# Fitting a minibinder to a Deinococcus hydrolase

The surface this binder covers is a largely hydrophobic stretch of an alpha/beta fold hydrolase from Deinococcus. A beta strand runs through it, offering backbone groups for hydrogen bonding, with helices on either side and positively charged residues near one end. The binder is a 70-residue miniprotein with three strands and two helices.

Target sequence, possibly a single domain of the protein: MNTGHHADVNGLQLYYERHGEASPGRSPLVLIHGGFGATETFDHLIPSLAASRPVIAVDLQAHGRTADIDRPMRFDSLADDVAALLRSLNVEQADVLGCSVGGGVALRCAIQFPPLVRKLIVISFPAASTGYFPEVVAQQRQIRREAAEHLRGGPLFKLYARLAGPGAPRG

Starting binder: MRIVRSERYETPFVRVTAFESDSGQPGYVFEPLPGSVGVPPEELAAELRQILAQADPELDEALVRALLAD

All structures and outcomes here are computed rather than measured, with each effect judged by comparing predicted interfaces.

At the start, the binder's third strand pairs with the target's strand along L120, V122 and S124. The binder's second helix lies over the target's L45, L49 and I123, while binder residues D56 and E58 form salt bridges with the target's K119, E58 also reaching R118. Each step makes one or more replacements in the baseline, the best design so far, and is compared with it.

## Step 1: T17D

The binder receives T17D, and the predicted outcome is a decline in binding. T17, on the second strand, has no stable contact with the target, and with aspartate the binder can no longer be placed confidently. Aspartate is a poor strand former, but the contacts offer no explanation. The baseline stays.

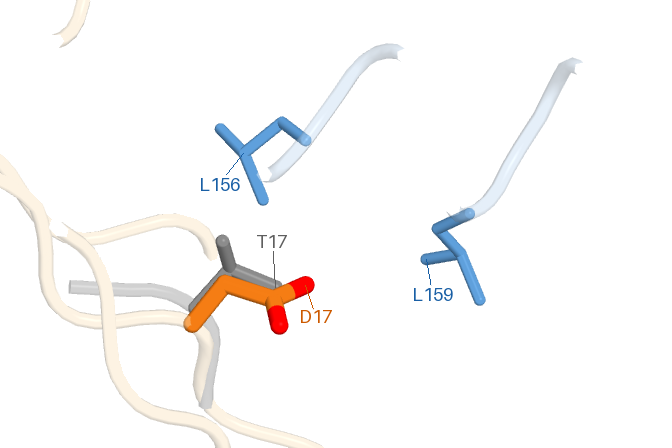
T17D near the target's L156 and L159, with the old side chain gray, the new one orange and target residues blue. Only one of the repeated predictions is pictured each time, with dashes for its possible hydrogen bonds; the text counts only contacts that most of the models share.

## Step 2: L67Y

L67Y likely disfavors complex formation. Leucine, on the second helix, rests against the target's I123, whereas the tyrosine variant has no reliable placement. A larger ring with a polar tip may fit poorly in this arrangement, so leucine remains.

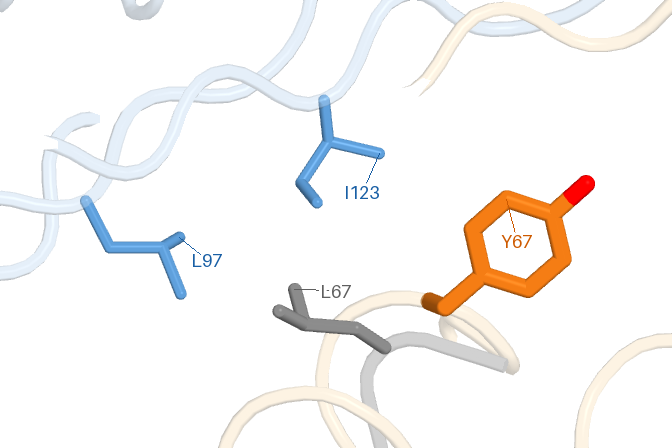
L67Y with the target's L97 and I123.

## Step 3: A66L

Compared with the baseline, A66L is predicted to bind about equally well. Alanine, also on the second helix, meets the target's L45. Leucine extends to F42, L97 and I123 as well, and the binder repositions. The added hydrophobic contact brings no net benefit, and the replacement is not kept.

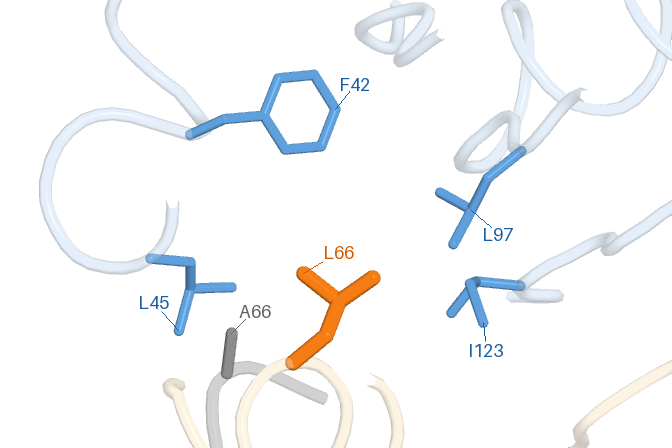
A66L among the target's F42, L45, L97 and I123.

## Step 4: R2K/F19V/E31V

Under R2K/F19V/E31V, predicted affinity moves downward. In the baseline, the binder's R2 has no lasting contact, while its strand residues F19 and E31 graze the target's L120 and S124, respectively. The variant yields no trustworthy arrangement, and these faint contacts cannot say which replacement is responsible. All are dropped.

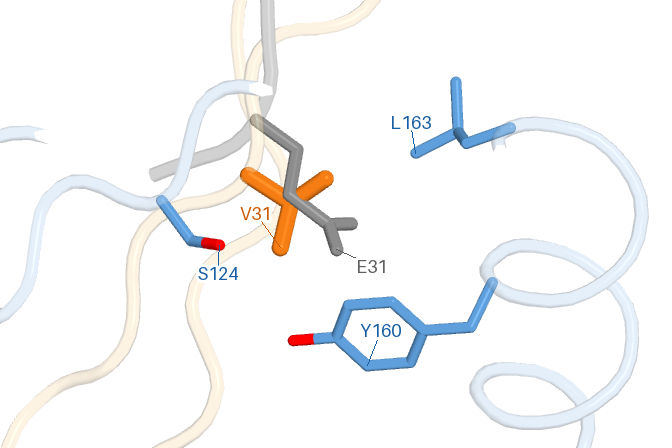
E31V with the target's S124, Y160 and L163.

## Step 5: P26R/F30L/A62I

With P26R/F30L/A62I, modelled binding is better. Proline lacks a backbone NH, so arginine gives the third strand a new donor. Position 26 loses its packing against the target's K119 but now hydrogen-bonds to the backbone of R118 as well as L120.

In the adjusted pose, the binder's L30 keeps the strand pairing and touches the target's I123, giving up I121. Binder I62 settles against the target's L49, which alanine only brushed. The longer pairing and fuller helix packing may both help, even though binder E58 now nears the like-charged target D95. This becomes the baseline.

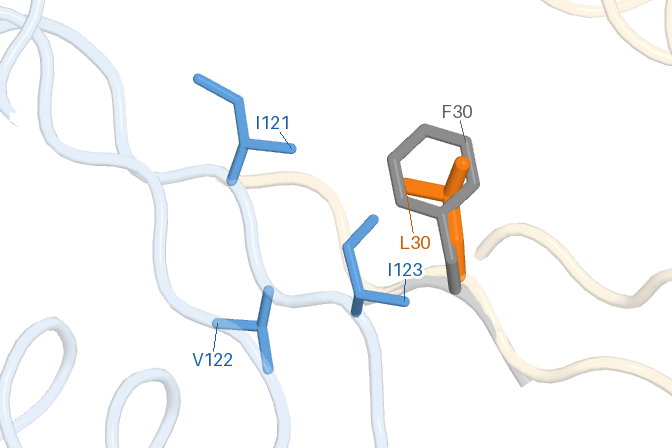
F30L beside the target's I121, V122 and I123, with the old binder laid onto the new pose.

## Step 6: R65P

The R65P variant is expected to bind more tightly. Arginine, in the second helix, skims the target's S48, L49 and S52, and proline just skims L45 and S48. Proline usually disturbs a helix, and these contacts do not explain the gain. The binder does move, so a reshaped helix may sit better. P65 is carried forward.

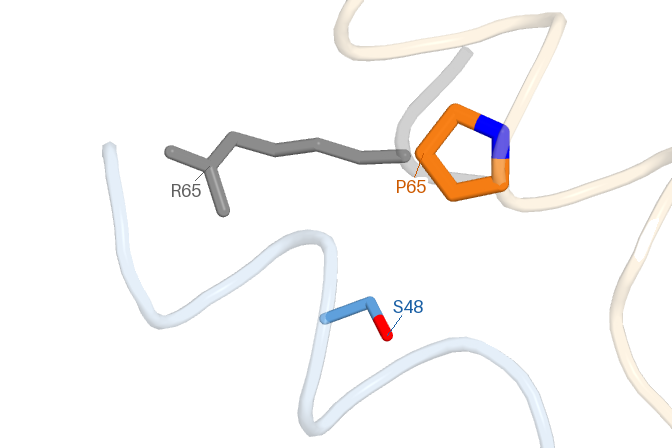
R65P near the target's S48, with the old binder laid onto the new pose.

## Step 7: T17D/Q50A/L67Y/D70R

Next comes T17D/Q50A/L67Y/D70R, with a large predicted improvement. Binder positions 17, 50 and 67 make no persistent target contact before or after. At the binder's C-terminus, arginine lies against the target's F125, where aspartate had no partner. Arginine suits aromatic neighbors, but the pose also changes, and it cannot take sole credit.

T17D and L67Y each hurt alone on the starting design. Position 67 has since left the target's I123, which may be why tyrosine is now tolerated. The whole set joins the baseline.

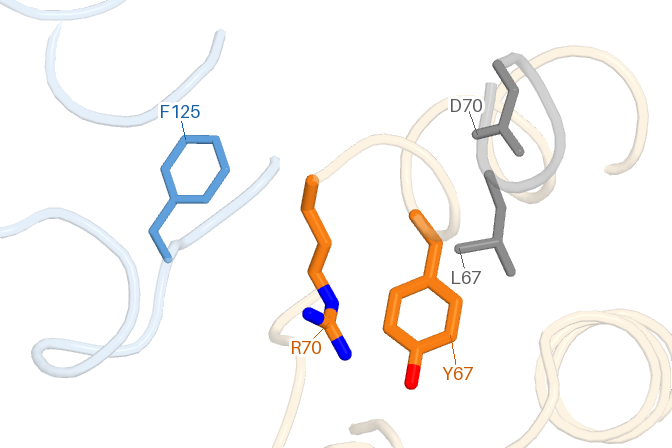
D70R and L67Y with the target's F125, the old binder laid onto the new pose.

## Step 8: V16I/R26E/A50Q

V16I/R26E/A50Q likely disfavors the complex strongly. Binder positions 16 and 50 stay clear of the target. Glutamate at 26 retains the backbone bonds and adds packing and a salt bridge with the target's K119. The binder shifts, bringing its M1 against the target's L107. These apparent gains leave the loss unexplained, and the baseline holds.

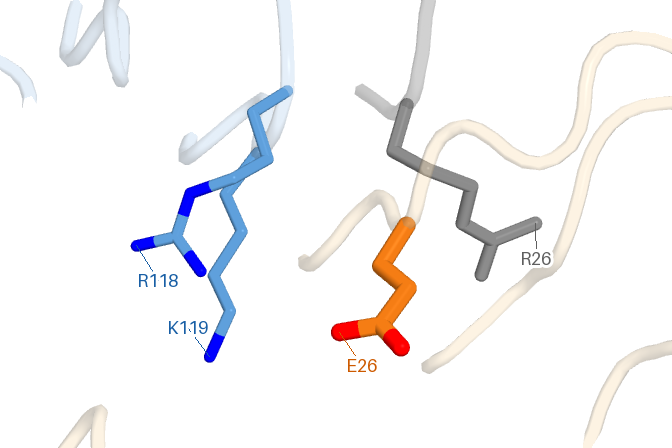
R26E with the target's R118 and K119.

## Step 9: E7Q/E31Q/L63T

Against the baseline, E7Q/E31Q/L63T is predicted to be far worse. The binder's L63 covers the target's I121 and I123, but the smaller, polar threonine meets L45 instead. Uncovering those isoleucines is a plausible cost. Binder position 31 also leaves the target's S124, while position 7 remains out of contact. As the binder moves, its E61 loses a hydrogen bond to the target's S52. Nothing is retained.

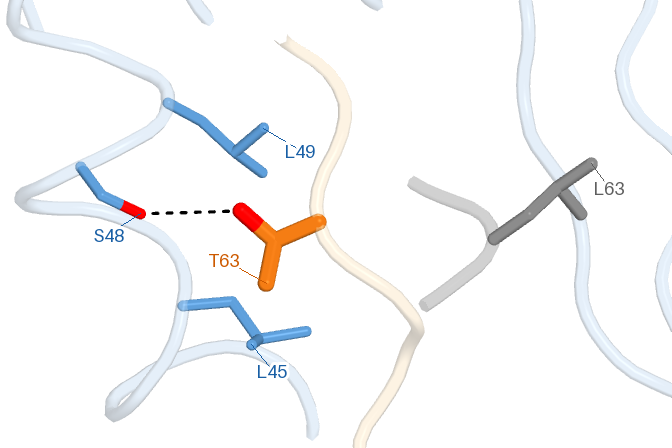
L63T near the target's L45, S48 and L49, with the old binder laid onto the new pose.

## Step 10: Q25R/E58M/A69E

Under Q25R/E58M/A69E, computed affinity falls sharply, and no dependable complex emerges. Each original residue has a role. The binder's Q25 hydrogen-bonds to the target backbone at A110, P114 and V117, its E58 bridges to R118 and K119, and its A69 rests on H44. Methionine cannot form those salt bridges, and arginine may not reproduce the amide's fit, though the effects cannot be separated. The baseline is unchanged.

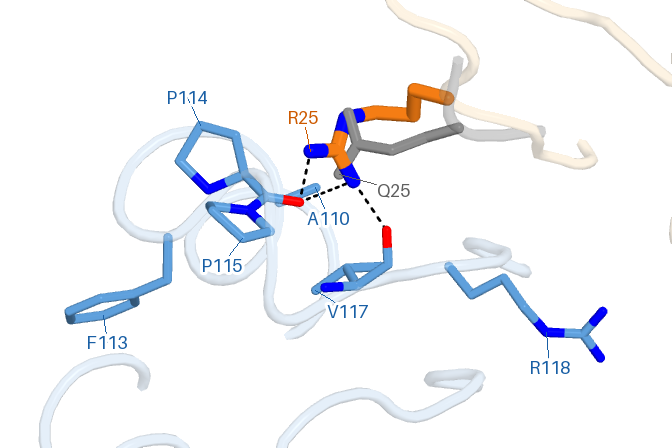
Q25R with the target's A110, P114, V117 and R118.

## Step 11: S6A/R26E/E61D

With S6A/R26E/E61D, predicted binding is worse. The binder's E26 again keeps the pairing and bridges to the target's K119. Shortening binder E61 preserves the hydrogen bond to the target's S52 but loses a salt bridge to the target's own R26. The pose drifts, and binder position 6, previously free, grazes the target's P155. Neither set containing R26E has helped, and this one is also discarded.

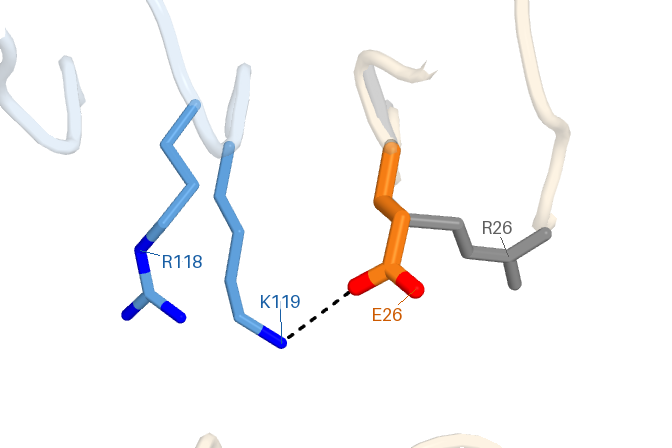
R26E beside the target's R118 and K119.

## Step 12: F19I/S23T/A69L

The F19I/S23T/A69L variant is expected to bind much more loosely. Leucine at 69 leaves the target's H44 and only brushes I123 and S124. Binder position 19 trades a faint touch on the target's L120 for packing against F133, while position 23 still skims P114.

In the altered pose, binder Q25 loses its bond to the target's V117, and binder L59 slides from I121 to K119. Those indirect losses may outweigh the new contact. The set is dropped.

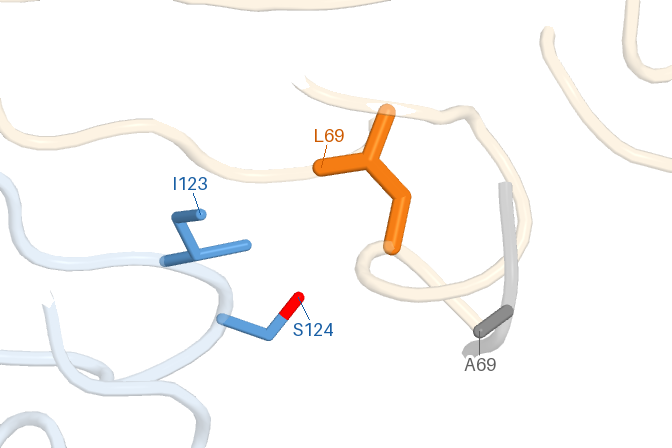
A69L near the target's I123 and S124, with the old binder laid onto the new pose.

## Step 13: E7I/R26A/D56H

Making E7I/R26A/D56H brings a steep predicted decline. Alanine at 26 preserves the backbone bonds, but histidine at 56 loses the salt bridge to the target's K119. The binder reorients, and its E58, L59 and I62 lose the target's R118, I121 and L49, respectively. In return, binder I7 grazes the target's L156 and binder L30 meets I123. The loop's acid may help position the following helix. The baseline stands.

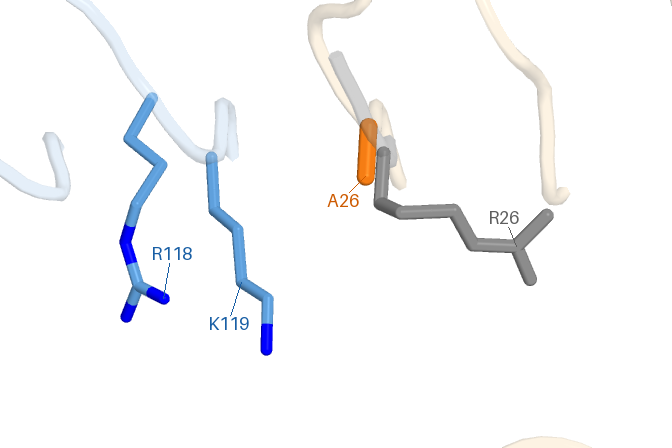
R26A with the target's R118 and K119.

## Step 14: A66L

On the present baseline, A66L likely disfavors binding. Alanine lightly touches the target's L45 and I123. Leucine presses against L45, and binder L30 gains contact with I123, so the contacts do not account for the decline. Neutral earlier and unfavorable now, extra bulk here seems to offer nothing. Alanine stays.

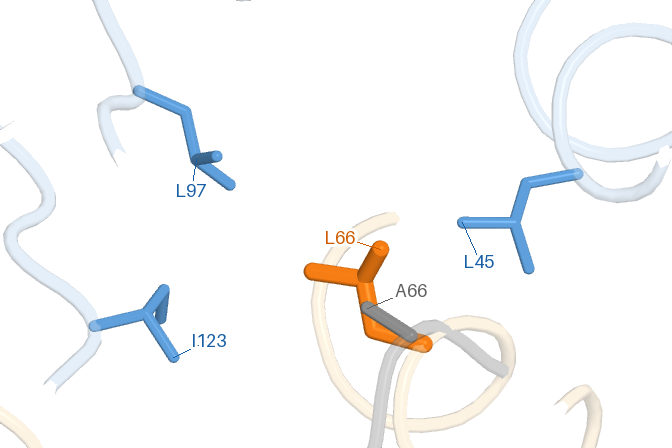
A66L with the target's L45, L97 and I123.

## Step 15: R8S/E31K/L59Y

Relative to the baseline, R8S/E31K/L59Y is computed to be far worse. The binder's L59 lies against the target's I121, whereas tyrosine finds no steady partner, perhaps because the ring does not fit. Reversing the charge at 31 exchanges packing on the target's S124 for a glancing touch on L159. The binder shifts, its S8 newly brushing the target's P155 and its A69 leaving H44. None is kept.

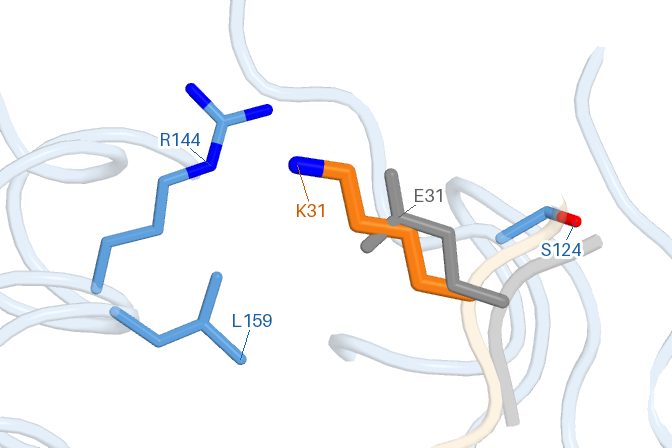
E31K with the target's S124, R144 and L159.

## Step 16: S23A/E43R/E61D

Under S23A/E43R/E61D, predicted affinity rises. Binder position 23 still grazes the target's P114, and position 43, on the first helix, stays out of contact. D61 gives up the links to the target's R26 and S52 and merely brushes L49.

The gains appear elsewhere: binder M1 reaches the target's L151 and binder D17 meets P155, although binder R8 approaches the like-charged K158. This added packing may explain the result. E61D also appeared in an unfavorable set, so its own effect is unclear. The variant becomes the baseline.

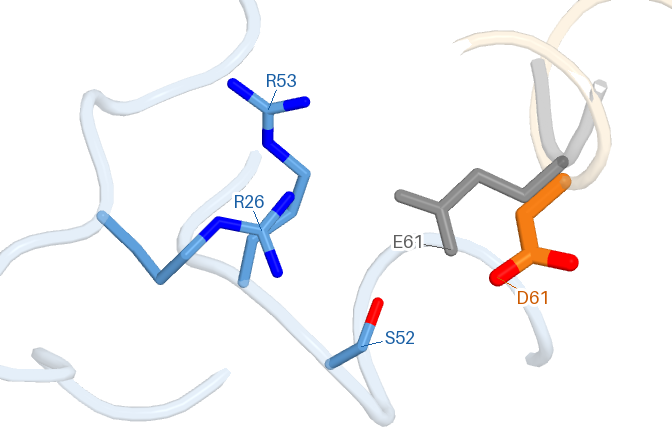
E61D with the target's R26, S52 and R53.

## Step 17: R2S/D17F/L30E/L63I

With R2S/D17F/L30E/L63I, modelled binding is much worse. Isoleucine at 63 loses the target's I121 and I123, as threonine did, suggesting that beta-branched side chains suit this position poorly. E30 keeps its backbone bonds but puts a charge beside a hydrophobic strand. Position 17 leaves the target's P155, and position 2 remains free.

As the binder moves, its M1 and Y28 lose packing on the target's L151 and K119, while its P32 and L59 find P126 and K119. The baseline stays.

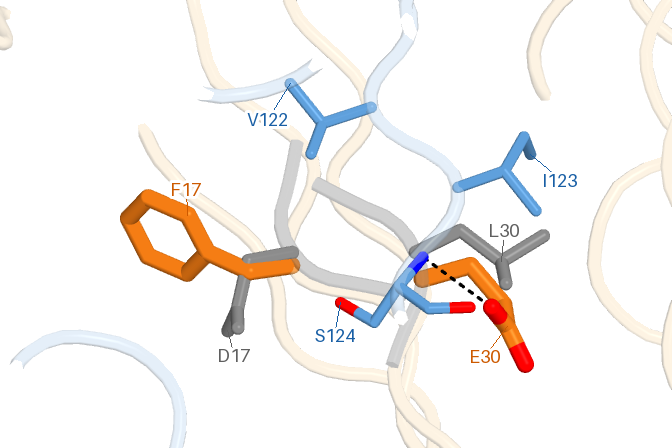
L30E and D17F with the target's V122, I123 and S124, the old binder laid onto the new pose.

## Step 18: L30F/I62A/A66V

The L30F/I62A/A66V variant is predicted to bind more loosely. F30 keeps the pairing and adds contact with the target's I121 and I123, and V66 nestles against L45, L97 and I123. Alanine at 62, however, retains the target's L49 but loses L29. Binder Y28 also stops packing against the target's K119, while binder R8 leaves K158. Bulk at 30 and 66 apparently does not make up for the losses, and the set is not adopted.

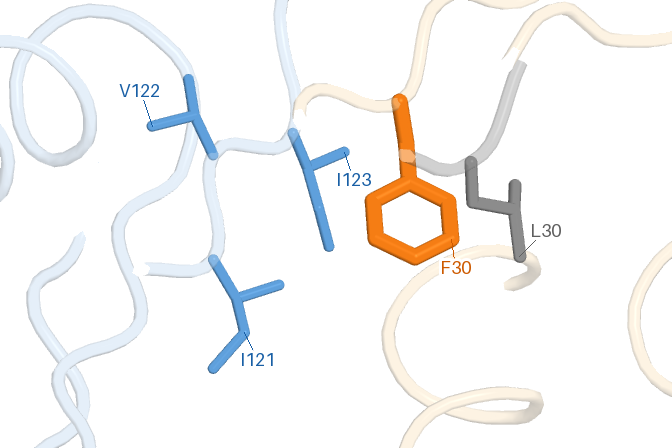
L30F with the target's I121, V122 and I123.

## What this target wants from a binder

The best design comes from step 16 and carries T17D/S23A/P26R/F30L/E43R/Q50A/E61D/A62I/R65P/L67Y/D70R. It has a confidently modelled interface and is predicted to bind far better than the start.

Its sequence: MRIVRSERYETPFVRVDAFESDAGQRGYVLEPLPGSVGVPPERLAAELRAILAQADPELDDILVPAYLAR

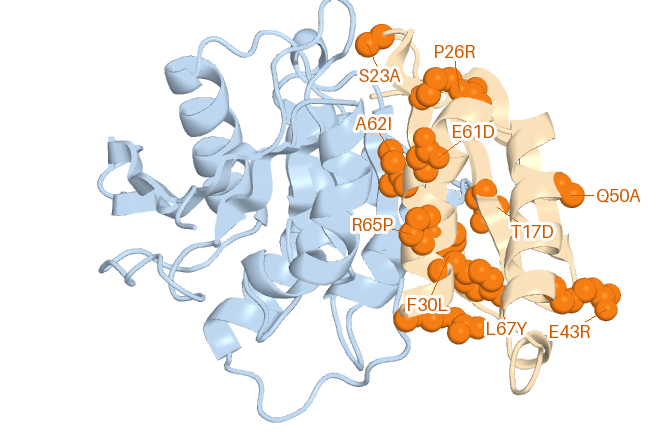
The whole final complex, with the target pale blue, the binder pale orange and side chains that differ from the start as orange spheres.

The predictions favor a strand that pairs, through binder positions 26, 28 and 30, with the target backbone from R118 to S124. Position 26 needs a backbone NH for the full pairing, and arginine appears in the best designs. Just before it, binder Q25 supplies an amide for the target's backbone.

On the second helix, they favor aliphatic side chains: binder L59 and L63 over the target's I121 and I123, and binder I62 against L29 and L49. Positions 66 and 69 fare best as alanine, and proline is favored at 65.

Around this core, the favored design keeps acids at 56 and 58 for the target's K119 and R118, and at 31 for R162. Binder M1, I3, S6, D17 and F19 extend the packing across the target's L151, P155 and L156.

The predictions argue against removing those acids, putting a ring at 59, beta-branching at 63 or adding bulk at 66, though most of this evidence comes from combined replacements. They also caution against chasing individual contacts, since a new salt bridge or extra packing often accompanies weaker predicted binding.